A tyrosine on one of the target's helices, with glutamates farther along and phenylalanines near the start of the chain, is the landmark of this site. The target is a toxin, or possibly one domain of it, from an unclassified member of the Spirochaetota, and the binder is a nanobody. Every structure and binding outcome here is a prediction from modelled complexes, not a measurement.

Target sequence: MNFDFNKEKNELIDKERGISFYQVIEIISEKGVLLDINHPNPEKFPNQKMFVIEIDHYTYCIPYVINNETYFLKTIYANRNFLYLLKEDANE

Starting nanobody: QVQLQESGGGLVQAGSSLRLACAATGSISSISFMGWYRQAPGKQRGMVAIITSSGNTYYADSVKGRFTISRDNAKNTVYLQMNSLKPEDTATYYCHALEIYRVGGRFPSAKYWGQGTQVTVSS

Here is the predicted structure of the unmutated complex.
Amino acid sequence: MNFDFNKEKNELIDKERGISFYQVIEIISEKGVLLDINHPNPEKFPNQKMFVIEIDHYTYCIPYVINNETYFLKTIYANRNFLYLLKEDANE
Amino acid sequence: QVQLQESGGGLVQAGSSLRLACAATGSISSISFMGWYRQAPGKQRGMVAIITSSGNTYYADSVKGRFTISRDNAKNTVYLQMNSLKPEDTATYYCHALEIYRVGGRFPSAKYWGQGTQVTVSS
């Protein structure tokens, strides 16, 4: 899979939050994703999909588009609405 | 399967420059990114520079402004231009490649490492 992203966006998110698209790609390679879904707001983002991943025991959303077989990552944000994916009452 | 071959290491004086090269061969069409890591004796291996197939780059803070990663897609070769070398840059430098696949809802991956090339910077 090829990944791409906006360079200036990556630098901004890294500076503000200490999280980069590079770090996201590594996490996907090591642990996979929790969800890979259509963007939950299709009216505003009709052709976007979204990864949900775990970073340091919290859930993060990574909206993306596929362009010529390249996964273009749009942004990274924490989202508490997916925290239920990390709470394991049934499995050790 | 991907093979990585580093070259260009050596012994230099502080303030000098070196250029490392990493040639990738084998099944390279699925490589998501390539880069350089380094390890000094008694230290953990750490990221130096990363380049994606689109040319996006990312650097460790300790090398920003001194090192430049670049890629020649026609040769499947990644370069690390190292300027203003310091004794603390002394390490074994490893080329790295990451492949990520998609199989249904899963994302299996493979990590590749070169054998390493020694860079020694004397004061």
């Amino acid at each position: 899979m090829n990944f791409d992203f906006n360079k200036e966006k990556n630098e901004l998110i890294d500076k503000e939050r200490g999280i980069s698209f590079y770090q996201v790609i590594e996490i996907i390679s090591e642990k996979g994703v929790l969800l890979d879904i259509n963007h939950p707001n299709p009216e505003k983002f009709p052709n976007q999909k979204m990864f949900v991943i775990e970073i340091d025991h919290y859930t993060y959303c990574i909206p993306y588009v596929i362009n010529n077989e390249t996964y273009f990552l749009k942004t990274i944000y924490a989202n508490r609405n997916f925290l239920y994916l990390l709470k394991e009452d049934a499995n050790e | 399967q991907v093979q990585l071959q580093e070259s260009g290491g050596g012994l230099v004086q502080a303030g000098s420059s070196l250029r490392l090269a990493c040639a990738a061969t084998g099944s390279i069409s699925s490589i998501s990114f390539m880069g350089w890591y380094r390890q000094a004796p008694g230290k953990q291996r750490g990221m130096v520079a990363i380049i994606t197939s689109s040319g996006n780059t990312y650097y460790a803070d300790s090398v920003k402004g001194r090192f430049t990663i670049s890629r020649d897609n026609a040769k499947n070769t990644v370069y690390l231009q190292m300027n203003s070398l310091k004794p603390e840059d002394t390490a074994t430098y490893y080329c790295h490649a990451l492949e990520i696949y998609r199989v249904g809802g899963r994302f299996p991956s493979a990590k590749y490492w070169g054998q390493g090339t020694q860079v020694t910077v004397s004061s």

Both chains are numbered sequentially, without an antibody numbering scheme, which makes the target's tyrosine Y22. All substitutions are in the nanobody, and each candidate is compared with the parent, the best design so far.

Is predicted binding worse or better with Y58W and F107Y? Much worse. In the parent, CDR2's Y58 hydrogen-bonds to target D14 and lies against S20 and Y22, while CDR3's F107 nestles among target M1, I28, V33 and F51. The candidate has no reliable docked model. Tryptophan's different shape or a hydroxyl in the greasy patch could be responsible.

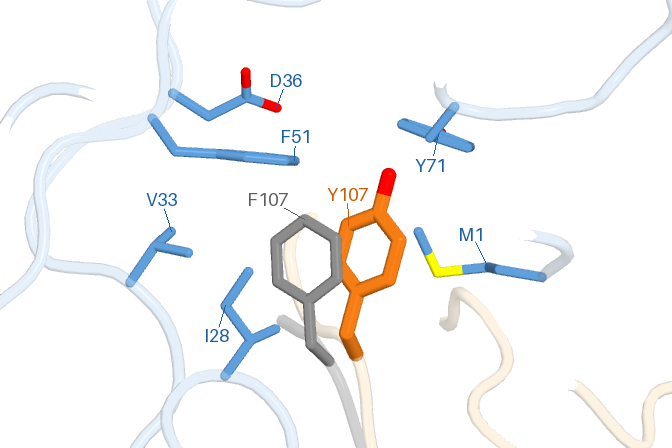
F107Y, overlaid on the parent's pose near target M1, I28, V33 and F51, with the old side chain gray, the new one orange and target residues blue. Each close-up shows one of several predicted models, with close polar atoms joined by dashes; a bond that most other predictions lack is treated as absent in the text.

Would S54R and N56W be expected to raise or lower binding? Lower it sharply, most likely. Both original CDR2 side chains hydrogen-bond to target D4, and N56 also bonds to the backbone of target F5. No dependable pose emerges. Arginine complements aspartate in charge, but such large replacements may not fit where small polar groups sit.

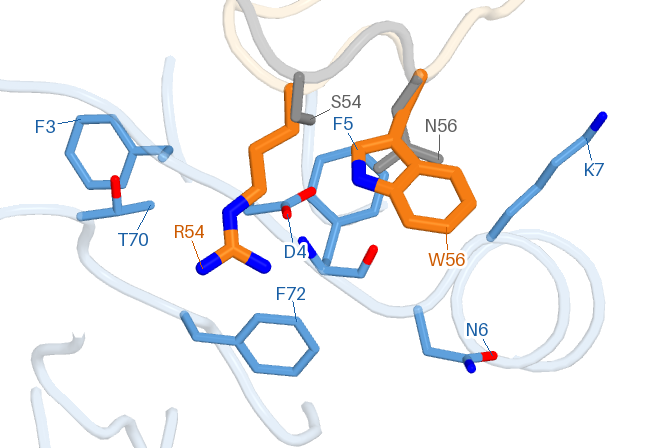
S54R and N56W, overlaid on the parent's pose near target F3, D4 and F5.

Do R102M and S109Y, both in CDR3, make a better or a worse binder in the model? A far worse binder. R102 forms a salt bridge with target D36, hydrogen-bonds to Y71 and touches M1, while S109 bonds to the backbone of target S29. Methionine has no charge to offer and tyrosine needs far more room than serine, but the uncertain pose leaves the cause open.

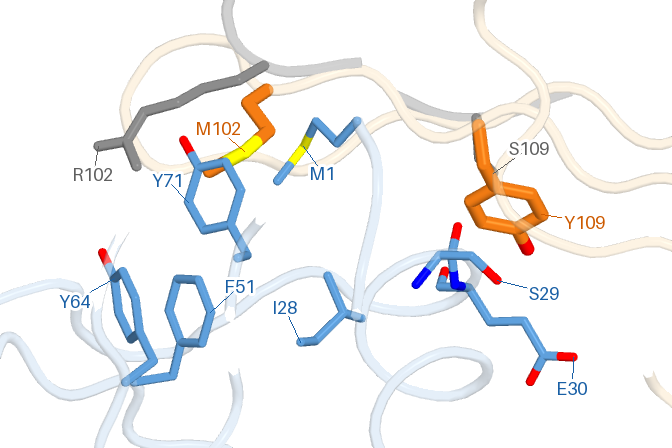
R102M and S109Y, overlaid on the parent's pose near target M1, S29 and Y71.

Is computed binding worse or better with I50L and S54H in CDR2? Much worse. I50 rests on target Y22, and S54 bonds to target D4. Leucine keeps the hydrophobic character but moves the branch, and histidine puts a ring in place of a hydroxyl. The candidate cannot be placed with confidence, and neither substitution can be singled out.

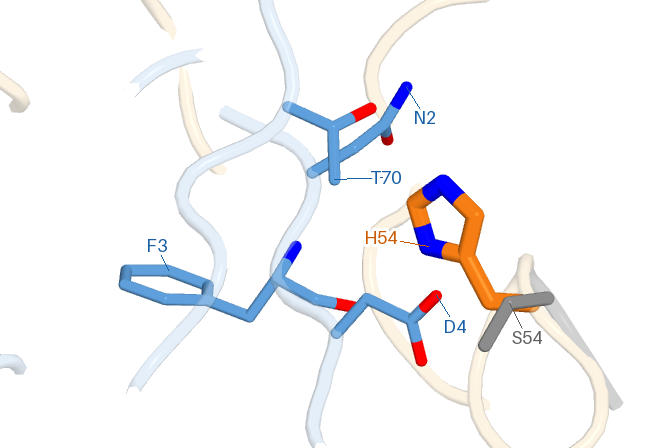
S54H, overlaid on the parent's pose near target N2, F3 and D4.

Should Y58L and F107V raise or lower predicted binding? Lower it, most likely. Leucine cannot make Y58's hydrogen bond to target D14, and valine probably falls short of the hydrophobic patch that F107 covers. The docking is again unreliable. These two positions have now fared poorly with both larger and smaller residues, though always changed together.

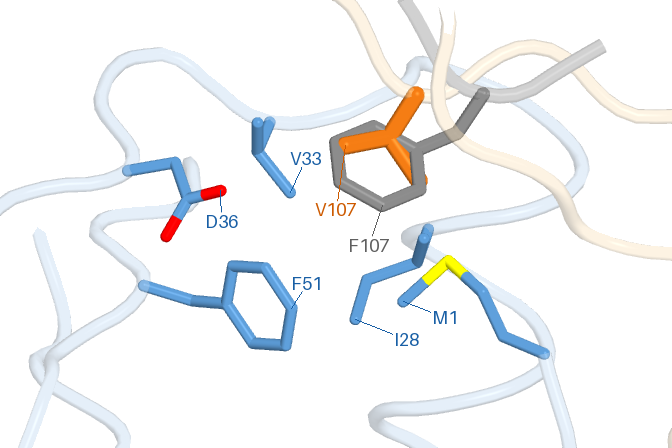
F107V beside target M1, I28, V33 and F51.

Do I31V and S54I make a better or a worse predicted binder? Neither; it stays comparable, and the starting design remains the parent. Position 31, in CDR1, only grazes target N2 with either side chain. I54 gives up serine's hydrogen bond to target D4 but still lies against it, suggesting that this bond is dispensable and that a moderately sized aliphatic group fits.

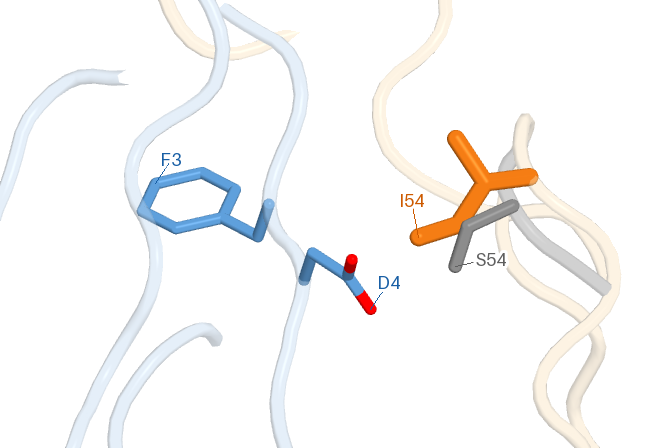
S54I beside target F3 and D4.

Is modelled binding worse or better with S32V and S53T? Better, and this candidate becomes the parent. In CDR1, V32 keeps serine's contact with target F3 but loses its hydrogen bond to the M1 backbone. In CDR2, T53 settles against target N2, which serine only brushes. The nanobody's I100 also loses its backbone bond to target M1. Added nonpolar contact may outweigh those losses, though the credit belongs to the pair.

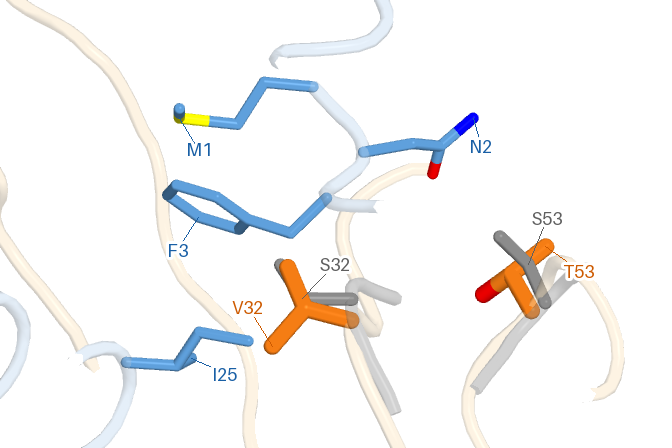
S32V and S53T beside target M1, N2, F3 and I25.

Would L98S and R102I in CDR3 be expected to raise or lower binding? Lower it greatly. L98 leans on target S29, and R102 pairs with target D36 and Y71. Serine offers less packing surface, isoleucine can make neither polar interaction, and no credible pose results. Both replacements of R102 so far remove its charge, although each comes with another substitution.

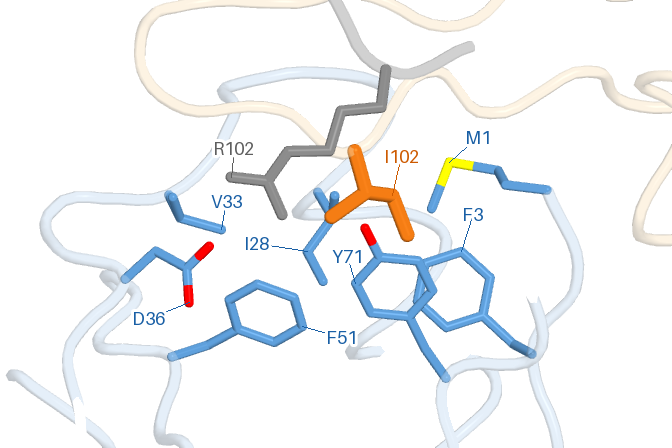
R102I, overlaid on the parent's pose near target V33, D36, F51 and Y71.

Does the model make a better or a worse binder of Y101V with K111I? A much worse binder. Of these CDR3 residues, Y101 hardly reaches target M1, whereas K111 forms a salt bridge with target E30. Losing that charge pair is the more obvious suspect, but without a trustworthy pose a structural role for Y101 cannot be excluded.

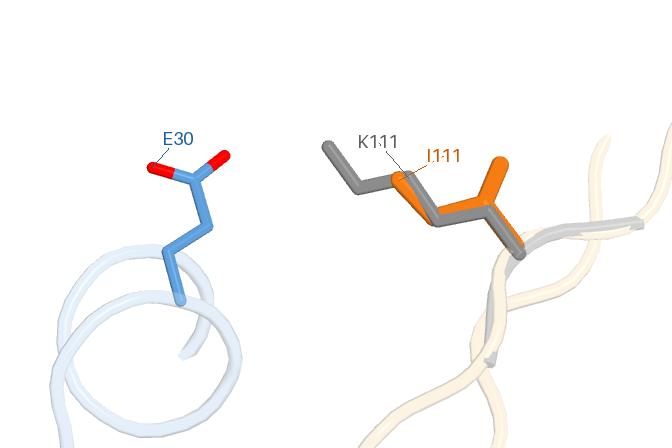
K111I, overlaid on the parent's pose near target E30.

Is predicted binding worse or better with T57S and Y101W? Better, so both are carried forward. Position 57 in CDR2 skims target K7 before and after, just as position 101 in CDR3 skims target M1. The contacts do not explain the gain; an effect on loop shape is one possibility.

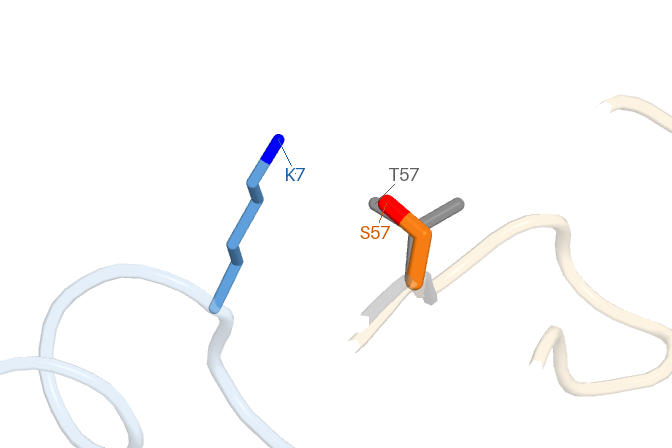
T57S beside target K7.

Are F33R and N56R likely to raise or lower computed binding? Lower it by a wide margin. CDR1's F33 covers target Y22, I25 and E26, and N56 bonds to target D4 and the F5 backbone. The model finds no convincing arrangement. Nearby acidic residues might seem to invite arginine, but it may suit neither the partly hydrophobic helix face nor asparagine's short-range bonding.

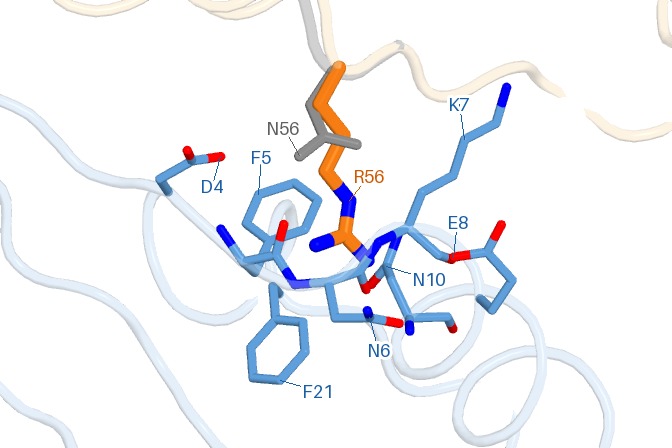
N56R, overlaid on the parent's pose near target D4, F5 and K7.

Do F33M and S109G give a better or a worse predicted binder? A better binder, and the new parent. M33 touches only target I25, and G109 drops serine's bond to target S29, leaving slight contact. Elsewhere, the nanobody's T52 gains contact with target Y22, and S54 bonds to the target F3 backbone and rests on D4. Framework Y37 loses its bonds to target Y22 and E26, and N56 its bond to target F5. Less bulk may let the nanobody settle differently, but neither substitution is tested alone.

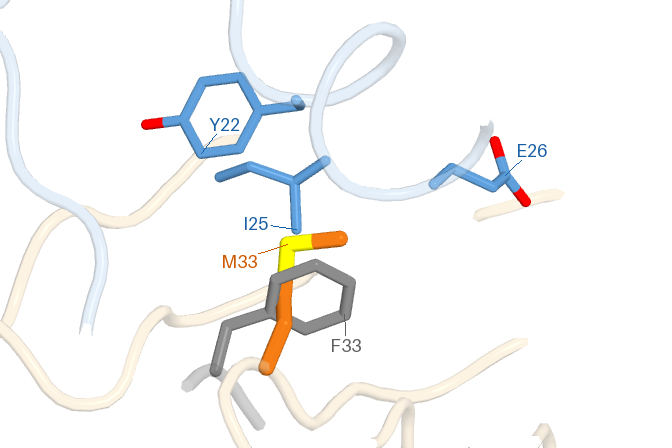
F33M beside target Y22, I25 and E26.

Is modelled binding worse or better with K111H alone? Much worse. Histidine still touches target E30, but a hydrogen bond replaces lysine's salt bridge. The nanobody's A110 loses its backbone bond to target S29, and F107 trades contact with target D36 for I28. New contacts from T53 and N56 do not compensate. Since histidine is shorter and mostly neutral, this single substitution suggests that lysine's charge or reach matters.

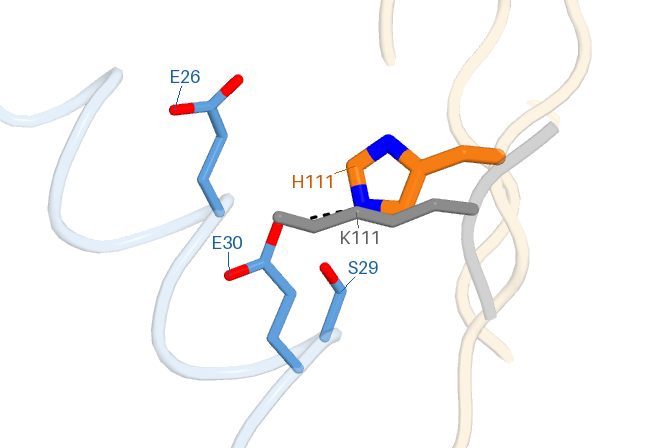
K111H beside target E26, S29 and E30.

Would I50Y and K111F be expected to raise or lower binding? Lower it markedly. Y50 stays on target Y22 and adds a hydrogen bond to E26, while F111 spreads over target E26, S29 and E30 with no salt bridge. Framework Y37 and M47 gain contacts as T52 and S54 lose theirs. Broader packing apparently cannot make up for what is lost, consistent with the other replacements of K111.

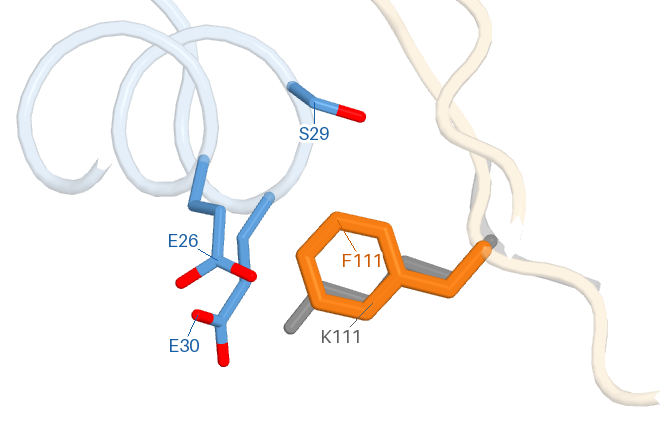
K111F beside target E26, S29 and E30.

Does E99L in CDR3 make a better or a worse binder in the model? A better binder, which takes over as parent. Position 99 hydrogen-bonds to target S29 through its backbone with either side chain, and the nanobody's K111 ceases to pack against target E30. No new contact accounts for the gain. Removing a negative charge near the acidic helix, with target E26 and E30, is a plausible reason.

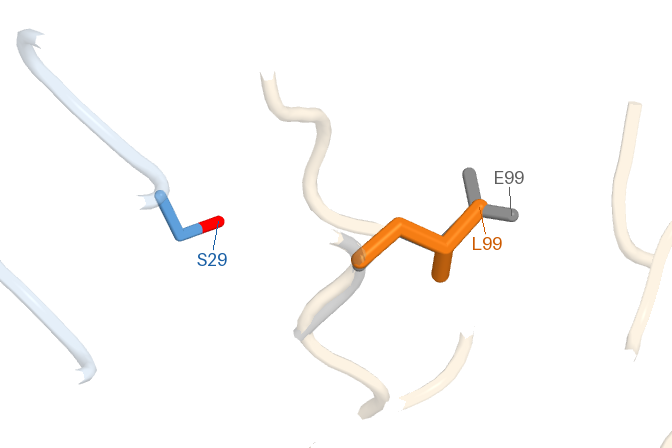
E99L beside target S29.

Is predicted binding worse or better with S54Y and I100L? Much worse. Y54 still lies on target D4 but lacks serine's bond to the F3 backbone. In CDR3, L100 keeps isoleucine's contacts with target M1, F3, I28 and S29 but no longer reaches I25. New contacts from the nanobody's M33, T52 and T53 do not offset this. Either excess bulk at 54 or a poorer fit at 100 could be the cause.

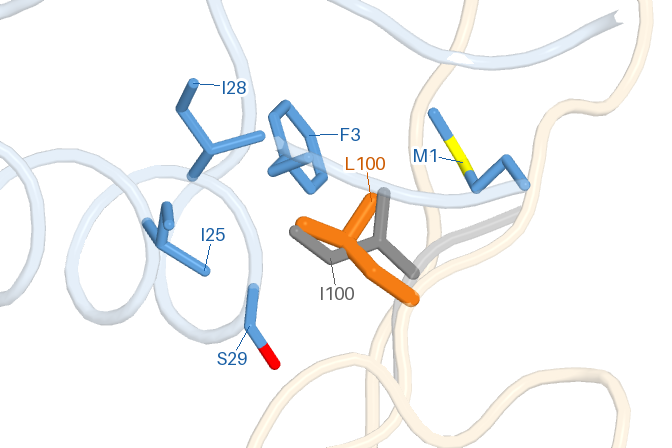
I100L beside target M1, F3, I25, I28 and S29.

Should T52W and N56M in CDR2 raise or lower computed binding? Lower it steeply. T52 sits against target Y22, and N56 bonds to target D4 while touching F5 and Y22. The candidate's placement is uncertain. Tryptophan may crowd the target's tyrosine, and methionine cannot reproduce asparagine's hydrogen bond.

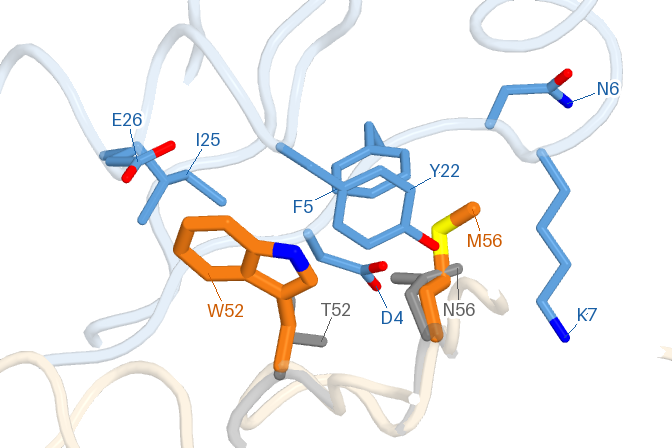
T52W and N56M, overlaid on the parent's pose near target D4, F5 and Y22.

The best design overall is the E99L candidate, which carries S32V, F33M, S53T, T57S, E99L, Y101W and S109G. It is predicted to bind far better than the starting nanobody, with a confidently modelled interface.

Final nanobody: QVQLQESGGGLVQAGSSLRLACAATGSISSIVMMGWYRQAPGKQRGMVAIITTSGNSYYADSVKGRFTISRDNAKNTVYLQMNSLKPEDTATYYCHALLIWRVGGRFPGAKYWGQGTQVTVSS

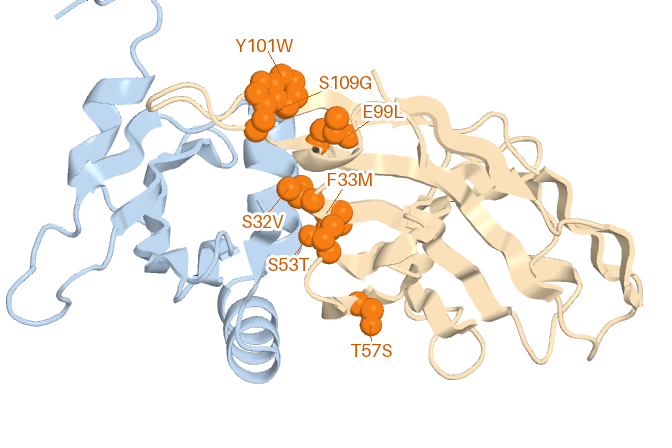
The whole final complex, with the target pale blue, the nanobody pale orange and side chains that differ from the start as orange spheres.

For this target, the predictions favor hydrophobic side chains on its N-terminal residues and the neighboring helix. The nanobody's V32 meets target F3, I100 spans target M1, F3, I25, I28 and S29, and F107 covers target M1, V33, D36, F51 and Y71. L98 rests on target E26 and S29, while the backbones of L99 and A110 bond to S29. CDR2 surrounds target Y22 with I50, T52, N56, Y58 and the backbone of S57, and its small polar S54 and N56 bond to the target's F3 backbone and D4, respectively.

The predictions also favor a neutral leucine over glutamate at 99, lysine at 111 and, less certainly, arginine at 102, which bonds to target Y71. The final model does not show either basic residue's earlier salt bridge, so their value may lie partly in general attraction to an acidic surface. Methionine at 33 and glycine at 109 are favored as a pair.

The changes to avoid are rings or long side chains at 52, 54 and 56, loss of positive charge at 102 or 111, and reshaping of I50, Y58, I100 or F107. Apart from position 111, these cautions rest on paired substitutions, so they are weaker evidence about any one residue.